Single-residue swaps in a minibinder against bacterial ribosomal protein uL23

The surface covered by the binder brought together strand, helix and loop residues of uL23, a protein of the bacterial large ribosomal subunit, and mixed nonpolar side chains with charged ones. The 71-residue minibinder lay across it mainly by way of its first helix. All structures and binding effects described here were computed rather than measured, and remain predictions however reasonable they seem.

Target sequence: MSTIYDVLRRPLITEKTNYQAGKLHQYVFEVADDATRTLVKDAVEKIFNVTVLRVNLINVPAKQSRRGRSRRVVVTREGYKKAIVTLAPEDSIPLFEGV

Starting binder sequence: SRELYRIRVDLFELRKAIVYYRDGEGVSEREVADYIAGLRIRVERAGHEAYKRVFAKLERKFRRVVAEKNQ

Modelled complex:
């Protein structure tokens, strides 16, 4: 069972998530599979000392492909859970903005 | 670049480690200090000014936490 100290696995940093952080005050993290919205909110507030307005959780499914002559399915990327965290307008997380 | 991405992740891990140390969650002062020392070299080598500033803020945060716990 995850705690506020281990629910946030890593920040997800892509061109899209940089736009979300810069323009929408939305910050995206990979989170533990058993994460809840409340646990993620509490973790982000504790670690970054910010105010969280909203958390959306999304289960990203495993990516699969067929390989070999038997057409066996191979998982090429494991599924994971991500959280989109919306902060109050006065708050930011500098790791995502590069400034 | 891939190294700049890794530095962002490691800055995140450093921030978590400082909070763990502050809250007594199984991370020692020495463990955080060693992590800072290793990451400093990579941040300086990368030459990215925003990450240098984030790193410097985290170093100051760590020093403040150490001072508070030693009161």
């Amino acid at each position: 069972m995850s705690t506020i100290y281990d629910v946030l696995r890593r920040p997800l940093i892509t061109e899209k998530t940089n736009y979300q952080a810069g323009k929408l005050h939305q910050y995206v993290f990979e989170v533990a599979d058993d994460a809840t919205r409340t646990l993620v909110k509490d973790a982000v507030e504790k670690i970054f000392n910010v105010t969280v307005l909203r958390v959306n959780l999304i289960n990203v499914p495993a990516k699969q492909s067929r390989r070999g002559r038997s057409r066996r399915v191979v998982v090429t990327r494991e599924g994971y859970k991500k959280a989109i965290v919306t902060l109050a307008p006065e708050d930011s997380i500098p790791l995502f903005e590069g400034v | 670049s891939r190294e700049l991405y890794r530095i962002r992740v490691d800055l995140f891990e450093l921030r978590k480690a400082i909070v763990y140390y502050r809250d007594g969650e199984g991370v020692s002062e020495r463990e955080v200090a060693d992590y800072i020392a290793g990451l400093r070299i990579r941040v300086e080598r990368a030459g990215h000014e925003a990450y240098k500033r984030v790193f410097a803020k985290l170093e100051r945060k760590f020093r403040r936490v150490v001072a508070e716990k030693n009161q």

Each mutant carried one swap in the binder and was compared with the running best, initially the starting design.

1. K16R replaced binder Lys16, a first-helix residue that hydrogen-bonded to the backbone of target Leu8 and rested against target Ile47. Predicted affinity fell, and the swap was dropped. The mutant could not be placed reliably on the target. Since arginine preserved the positive charge, the site may have been sensitive to its broader, branched tip.

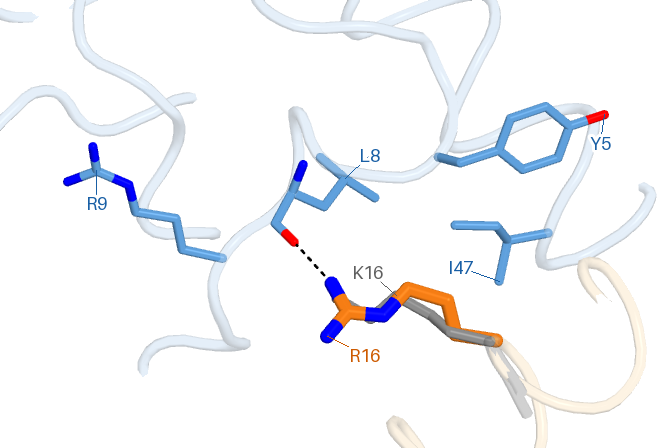
K16R with target Tyr5, Leu8, Arg9 and Ile47; in close-ups, the old side chain is gray, the new one orange and target residues blue. Dashes in these pictures mark polar contacts in a single prediction; some don't hold up in repeat predictions, and the text doesn't count them.

2. D23V changed binder Asp23, at the end of the first helix, which touched and hydrogen-bonded to target Tyr5 and formed a salt bridge with target Lys46. The swap was predicted to be very damaging. No dependable binding arrangement emerged, plausibly because valine could supply neither polar interaction.

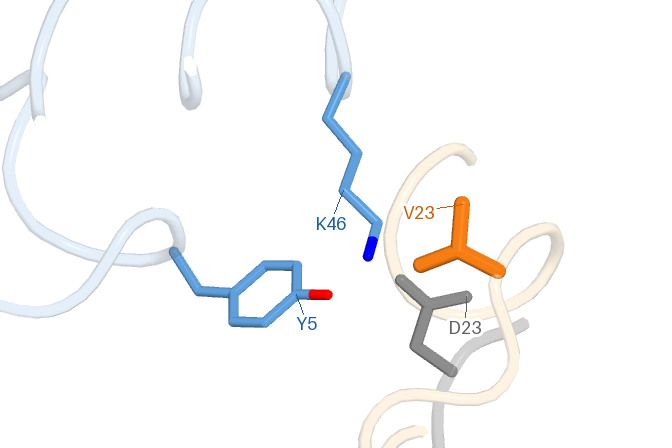
D23V beside target Tyr5 and Lys46.

3. K16A cut binder Lys16, which reached target Leu8 and Ile47, back to a methyl group. Predicted affinity fell sharply. The binder's position became uncertain, and the likely cause was that alanine offered neither an amine for the backbone hydrogen bond nor a long chain to lay against the isoleucine.

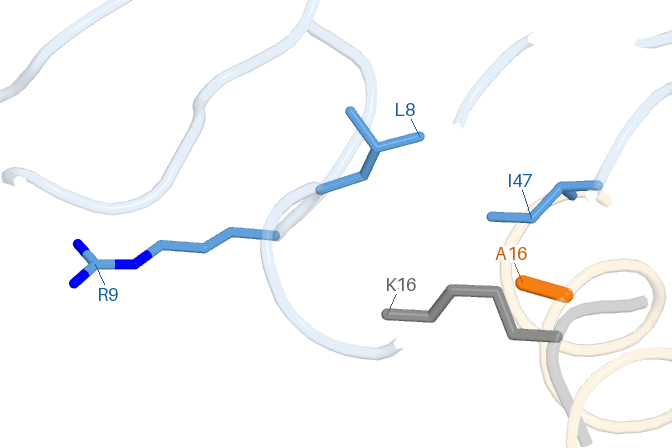
K16A with target Leu8, Arg9 and Ile47.

4. D23H put an imidazole ring where binder Asp23 had engaged target Tyr5 and Lys46. This was predicted to be highly harmful, and the modelled complex was too uncertain for new contacts to be read. Histidine can form hydrogen bonds, so the missing negative charge or the added bulk may have been responsible.

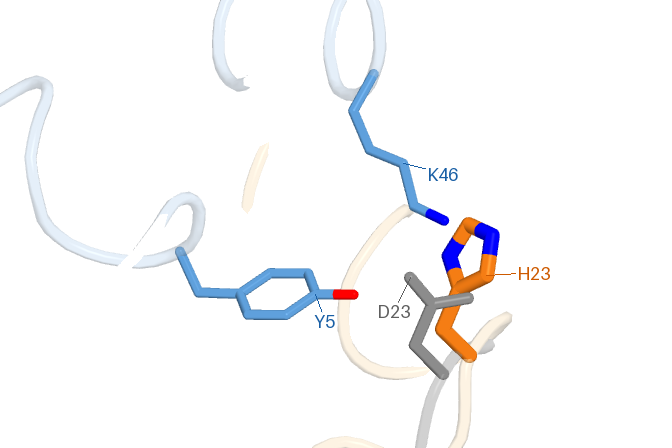
D23H next to target Tyr5 and Lys46.

5. R8M exchanged binder Arg8, which lay against target Ile13 from early in the first helix, for methionine. The swap was predicted to be advantageous, and this mutant became the running best. Met8 kept the old contact and added target Pro11 and Leu95. A flexible, uncharged chain probably suited this nonpolar patch better than a guanidinium group did.

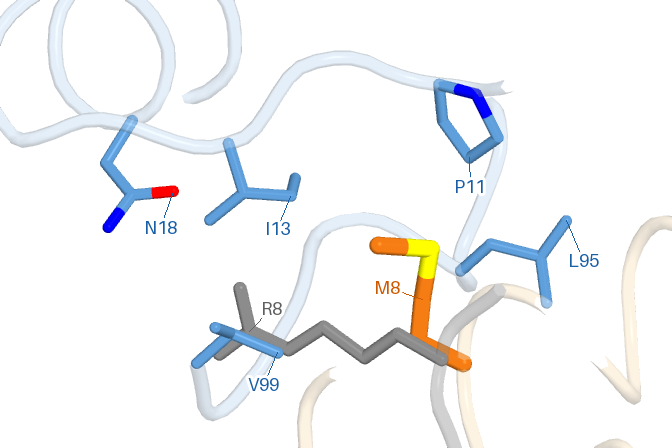
R8M among target Pro11, Ile13, Asn18, Leu95 and Val99.

6. Y51N altered the third helix, where binder Tyr51 hydrogen-bonded to the backbone of target Leu95 and leaned on both that residue and target Glu97. It was predicted to be tolerated, without a gain, and was not kept. Asn51 made no lasting contact, while binder Met8 lost target Pro11 and binder Leu11 lost target Leu95. These interactions appeared dispensable in this setting.

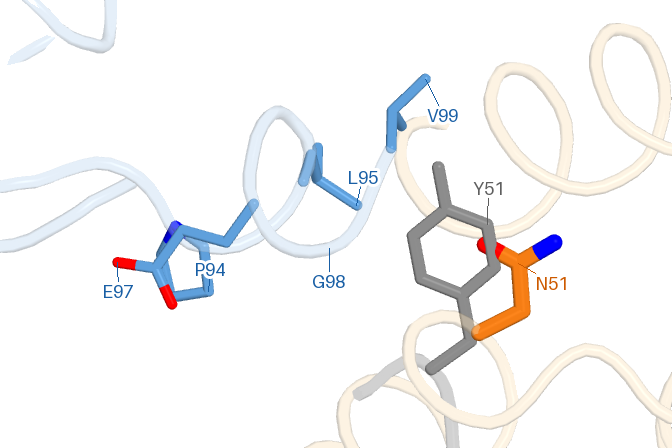
Y51N with target Pro94, Leu95, Glu97, Gly98 and Val99.

7. F12Q replaced binder Phe12, which projected from the middle of the first helix among target Leu8, Arg10, Pro11, Phe29, Phe48 and Leu95. A large fall in predicted affinity followed. The mutant had no trustworthy placement, as might be expected if a polar amide could not stand in for an aromatic ring in a largely hydrophobic pocket.

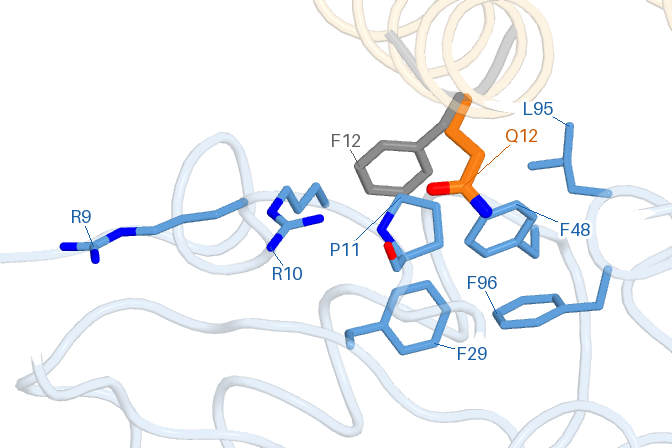
F12Q, laid onto the earlier design's pose, with target Arg9, Arg10, Pro11, Phe29, Phe48, Leu95 and Phe96.

8. D23S gave the binder a small hydroxyl side chain in place of Asp23, the partner of target Tyr5 and Lys46. It was predicted to be severely damaging. Ser23 only grazed those residues, and the loss came even though binder Arg22 no longer sat near the like charge of target Lys46. Together with the valine and histidine mutants, this suggested a need for the carboxylate itself.

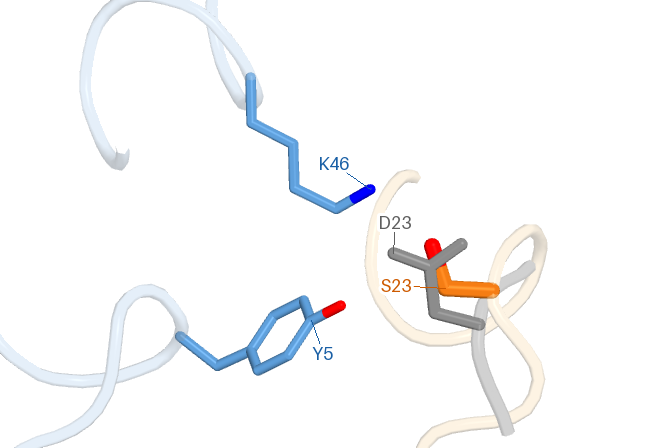
D23S alongside target Tyr5 and Lys46.

9. Y5L changed the binder's own Tyr5, near the start of the first helix, which hydrogen-bonded to target Arg10 and the backbone of target Pro11 while covering target Ile13. The swap was predicted to be harmful. Leu5 retained only the isoleucine contact, implying that nonpolar packing did not make up for the hydrogen bonds.

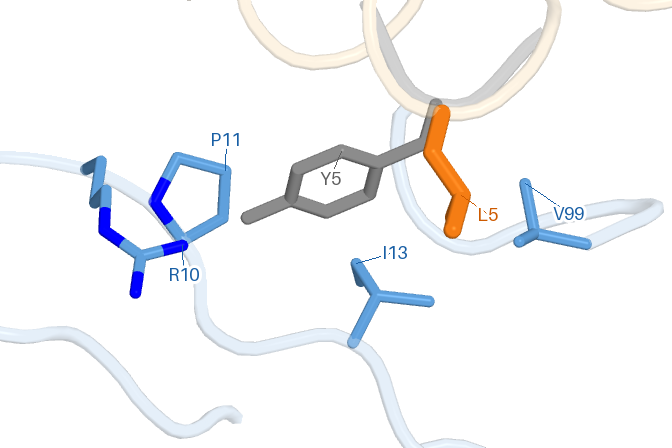
Y5L with target Arg10, Pro11, Ile13 and Val99.

10. L11A shortened binder Leu11, a first-helix neighbor of target Leu95. Predicted affinity fell. Ala11 scarcely reached that leucine, binder Met8 traded target Pro11 for target Val99, and binder Val19 lost target Lys46. Thinner hydrophobic cover beside binder Phe12 was a possible cause, although it could not be separated from these other shifts.

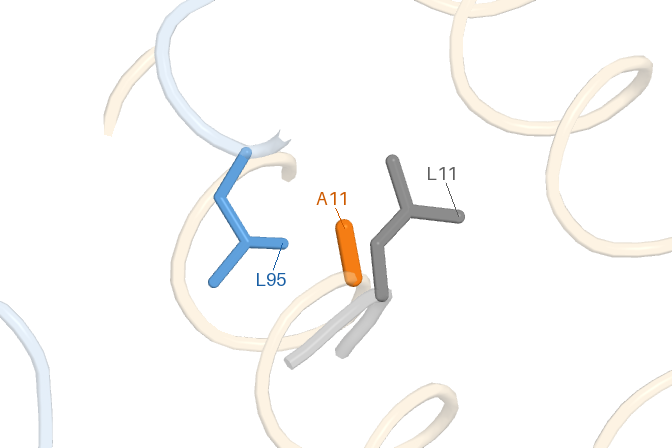
L11A beside target Leu95.

11. K61M replaced binder Lys61, a third-helix residue with no persistent contact to the target. Predicted affinity rose, and the swap joined R8M in the running best. Met61 formed no persistent contact either, so the interface contacts did not explain the gain.

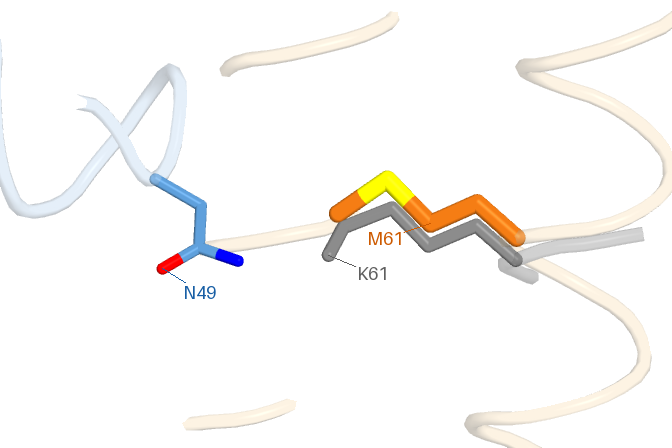
K61M shown with target Asn49.

12. K16M substituted an uncharged chain of similar shape for binder Lys16, which met the backbone of target Leu8 and lay along target Ile47. This was predicted to be damaging, and lysine stayed. Met16 preserved the packing but lacked the hydrogen bond. Taken with arginine and alanine, the result suggested that both lysine's slender chain and its terminal amine mattered.

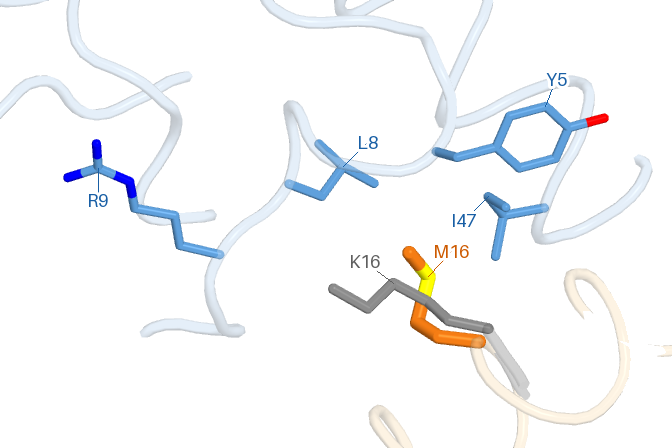
K16M with target Tyr5, Leu8, Arg9 and Ile47.

13. Y51L put leucine in place of binder Tyr51, which in the current running best rested on target Val99. The swap was predicted to be harmless but was not adopted. Leu51 merely brushed that valine, and binder Met8 gained it as a partner while losing target Pro11. These small changes may have balanced out.

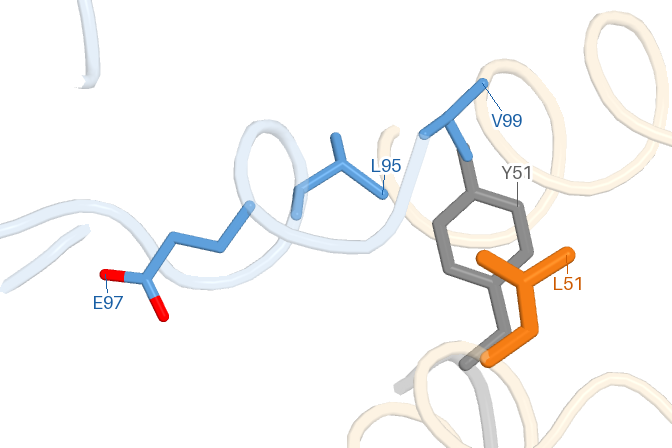
Y51L near target Leu95, Glu97 and Val99.

14. Y20F removed the hydroxyl from binder Tyr20, a first-helix residue that sat against target Tyr5 and hydrogen-bonded to its backbone. Predicted affinity was essentially unchanged, and tyrosine was retained. Phe20 kept the packing without the bond, and binder Tyr51 lost touch with target Val99. The hydroxyl therefore seemed to contribute little.

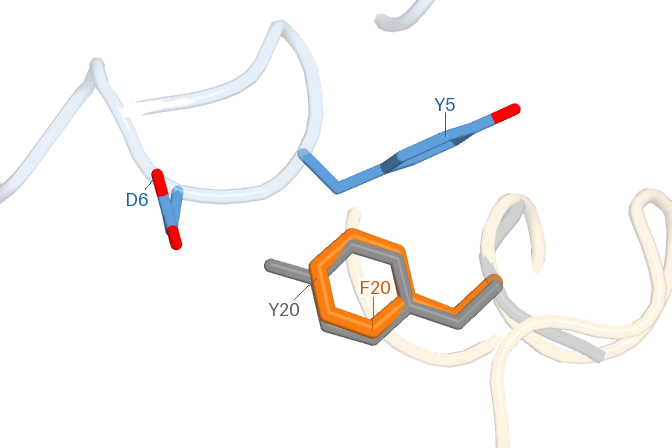
Y20F with target Tyr5 and Asp6.

15. Y51D introduced a negative charge where binder Tyr51 had touched target Val99. It was predicted to be tolerated, leaving the running best as it was. Asp51 made only glancing contact with target Gly98, a further sign that the tyrosine ring probably brought little net benefit.

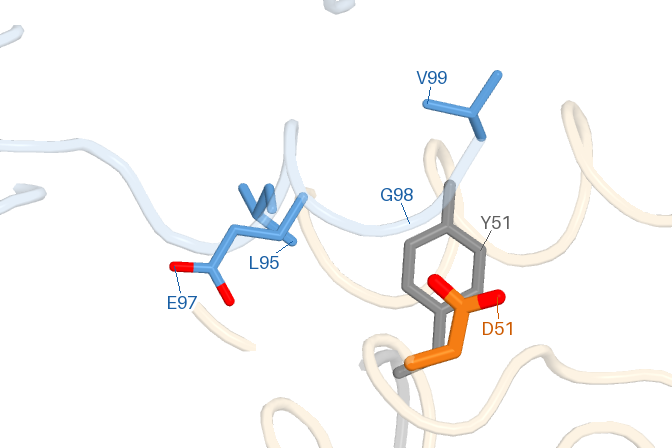
Y51D among target Leu95, Glu97, Gly98 and Val99.

16. Y5M placed methionine at binder Tyr5, which at this stage hydrogen-bonded to target Arg10 and lay over target Ile13. Predicted affinity fell. Like leucine before it, Met5 held on to the isoleucine alone. Both mutants pointed to a role for tyrosine's hydrogen bonding, although both also removed its ring.

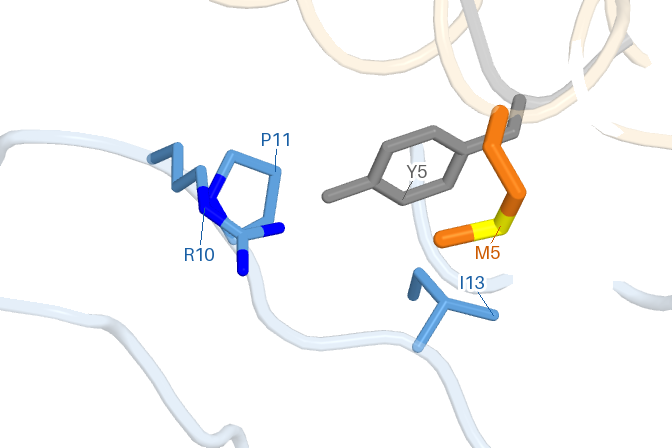
Y5M with target Arg10, Pro11 and Ile13.

17. V19A trimmed binder Val19, which sat late in the first helix against target Lys46 and Ile47. The swap was predicted to be very harmful. Ala19 touched only the isoleucine, and binder Val54 lost target Pro94. Binder Arg22 exchanged its closeness to the charge of target Lys46 for a hydrogen bond to that residue's backbone, but this apparently could not offset the lost packing.

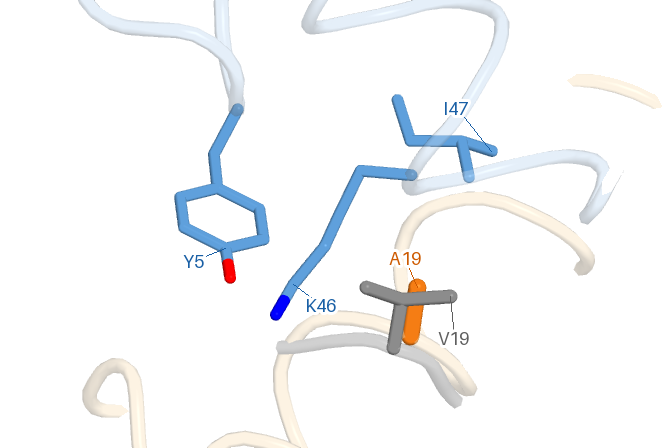
V19A beside target Tyr5, Lys46 and Ile47.

18. F12Y added a hydroxyl to binder Phe12, in the pocket lined by target Leu8, Arg10, Pro11, Phe29, Phe48 and Leu95. Predicted affinity fell steeply, and no reliable model of the complex was obtained. The pocket probably lacked room or a partner for the hydroxyl, consistent with its response to polar glutamine.

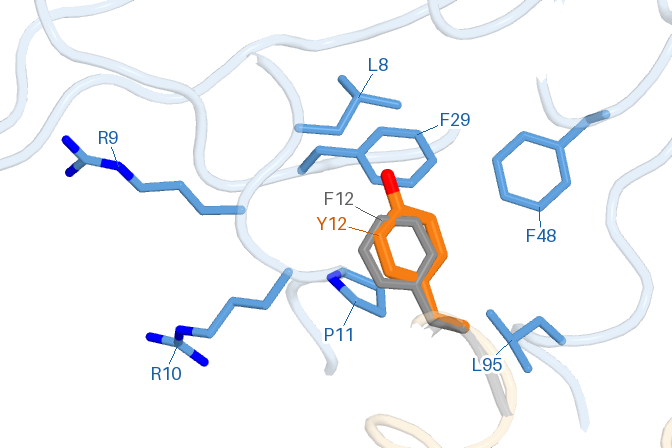
F12Y, laid onto the earlier design's pose, with target Leu8, Arg9, Arg10, Pro11, Phe29, Phe48 and Leu95.

19. Y51Q exchanged binder Tyr51, still resting on target Val99, for glutamine. It was predicted to be strongly advantageous, and the mutant became the running best. Gln51 only skimmed target Glu97 and Val99. Elsewhere, binder Met8 gained target Phe96 and Val99, binder Val9 gained target Pro11, and binder Leu11 lost target Leu95. The benefit may have come indirectly from a better-seated first helix, though the contacts did not reveal why glutamine achieved this when asparagine, leucine and aspartate had not.

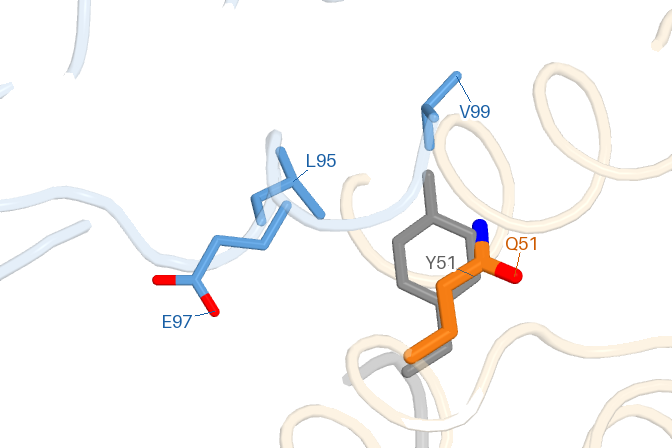
Y51Q with target Leu95, Glu97 and Val99.

The best design overall combined R8M, K61M and Y51Q. Its predicted binding was far better than that of the starting design, and its interface was modelled with confidence.

Final binder sequence: SRELYRIMVDLFELRKAIVYYRDGEGVSEREVADYIAGLRIRVERAGHEAQKRVFAKLERMFRRVVAEKNQ

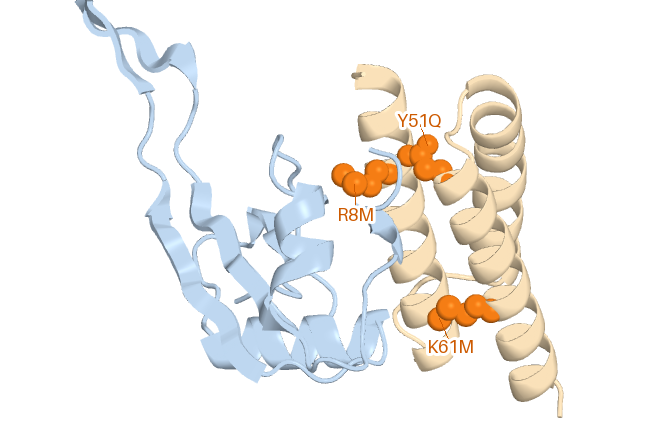
The final complex, with the target pale blue, the binder pale orange and the side chains that differ from the start as orange spheres.

Against this surface of uL23, the predictions favored a helix with a nonpolar center and polar anchors on either side. The center called for phenylalanine at binder position 12, in the pocket that included target Phe29 and Phe48, and a flexible hydrophobic residue such as methionine at position 8, spanning target Pro11, Ile13, Leu95, Phe96 and Val99. Binder Leu11 and especially Val19 were preferred to alanine. The favored anchors were binder Tyr5 for target Arg10, binder Lys16 for the backbone of target Leu8, and binder Asp23 for target Tyr5 and Lys46. Binder Arg15 also hydrogen-bonded to the backbone of target Ile47, but was never varied.

The predictions allowed more freedom at binder position 20, where phenylalanine served about as well as tyrosine, and at position 51, which accepted every replacement tried and did best with glutamine. They also favored methionine at position 61, for no evident reason. They argued against adding polarity at position 12, shrinking the side chains at 11 and 19, putting aliphatic residues at 5, removing the carboxylate at 23, or replacing Lys16, even with another positively charged residue.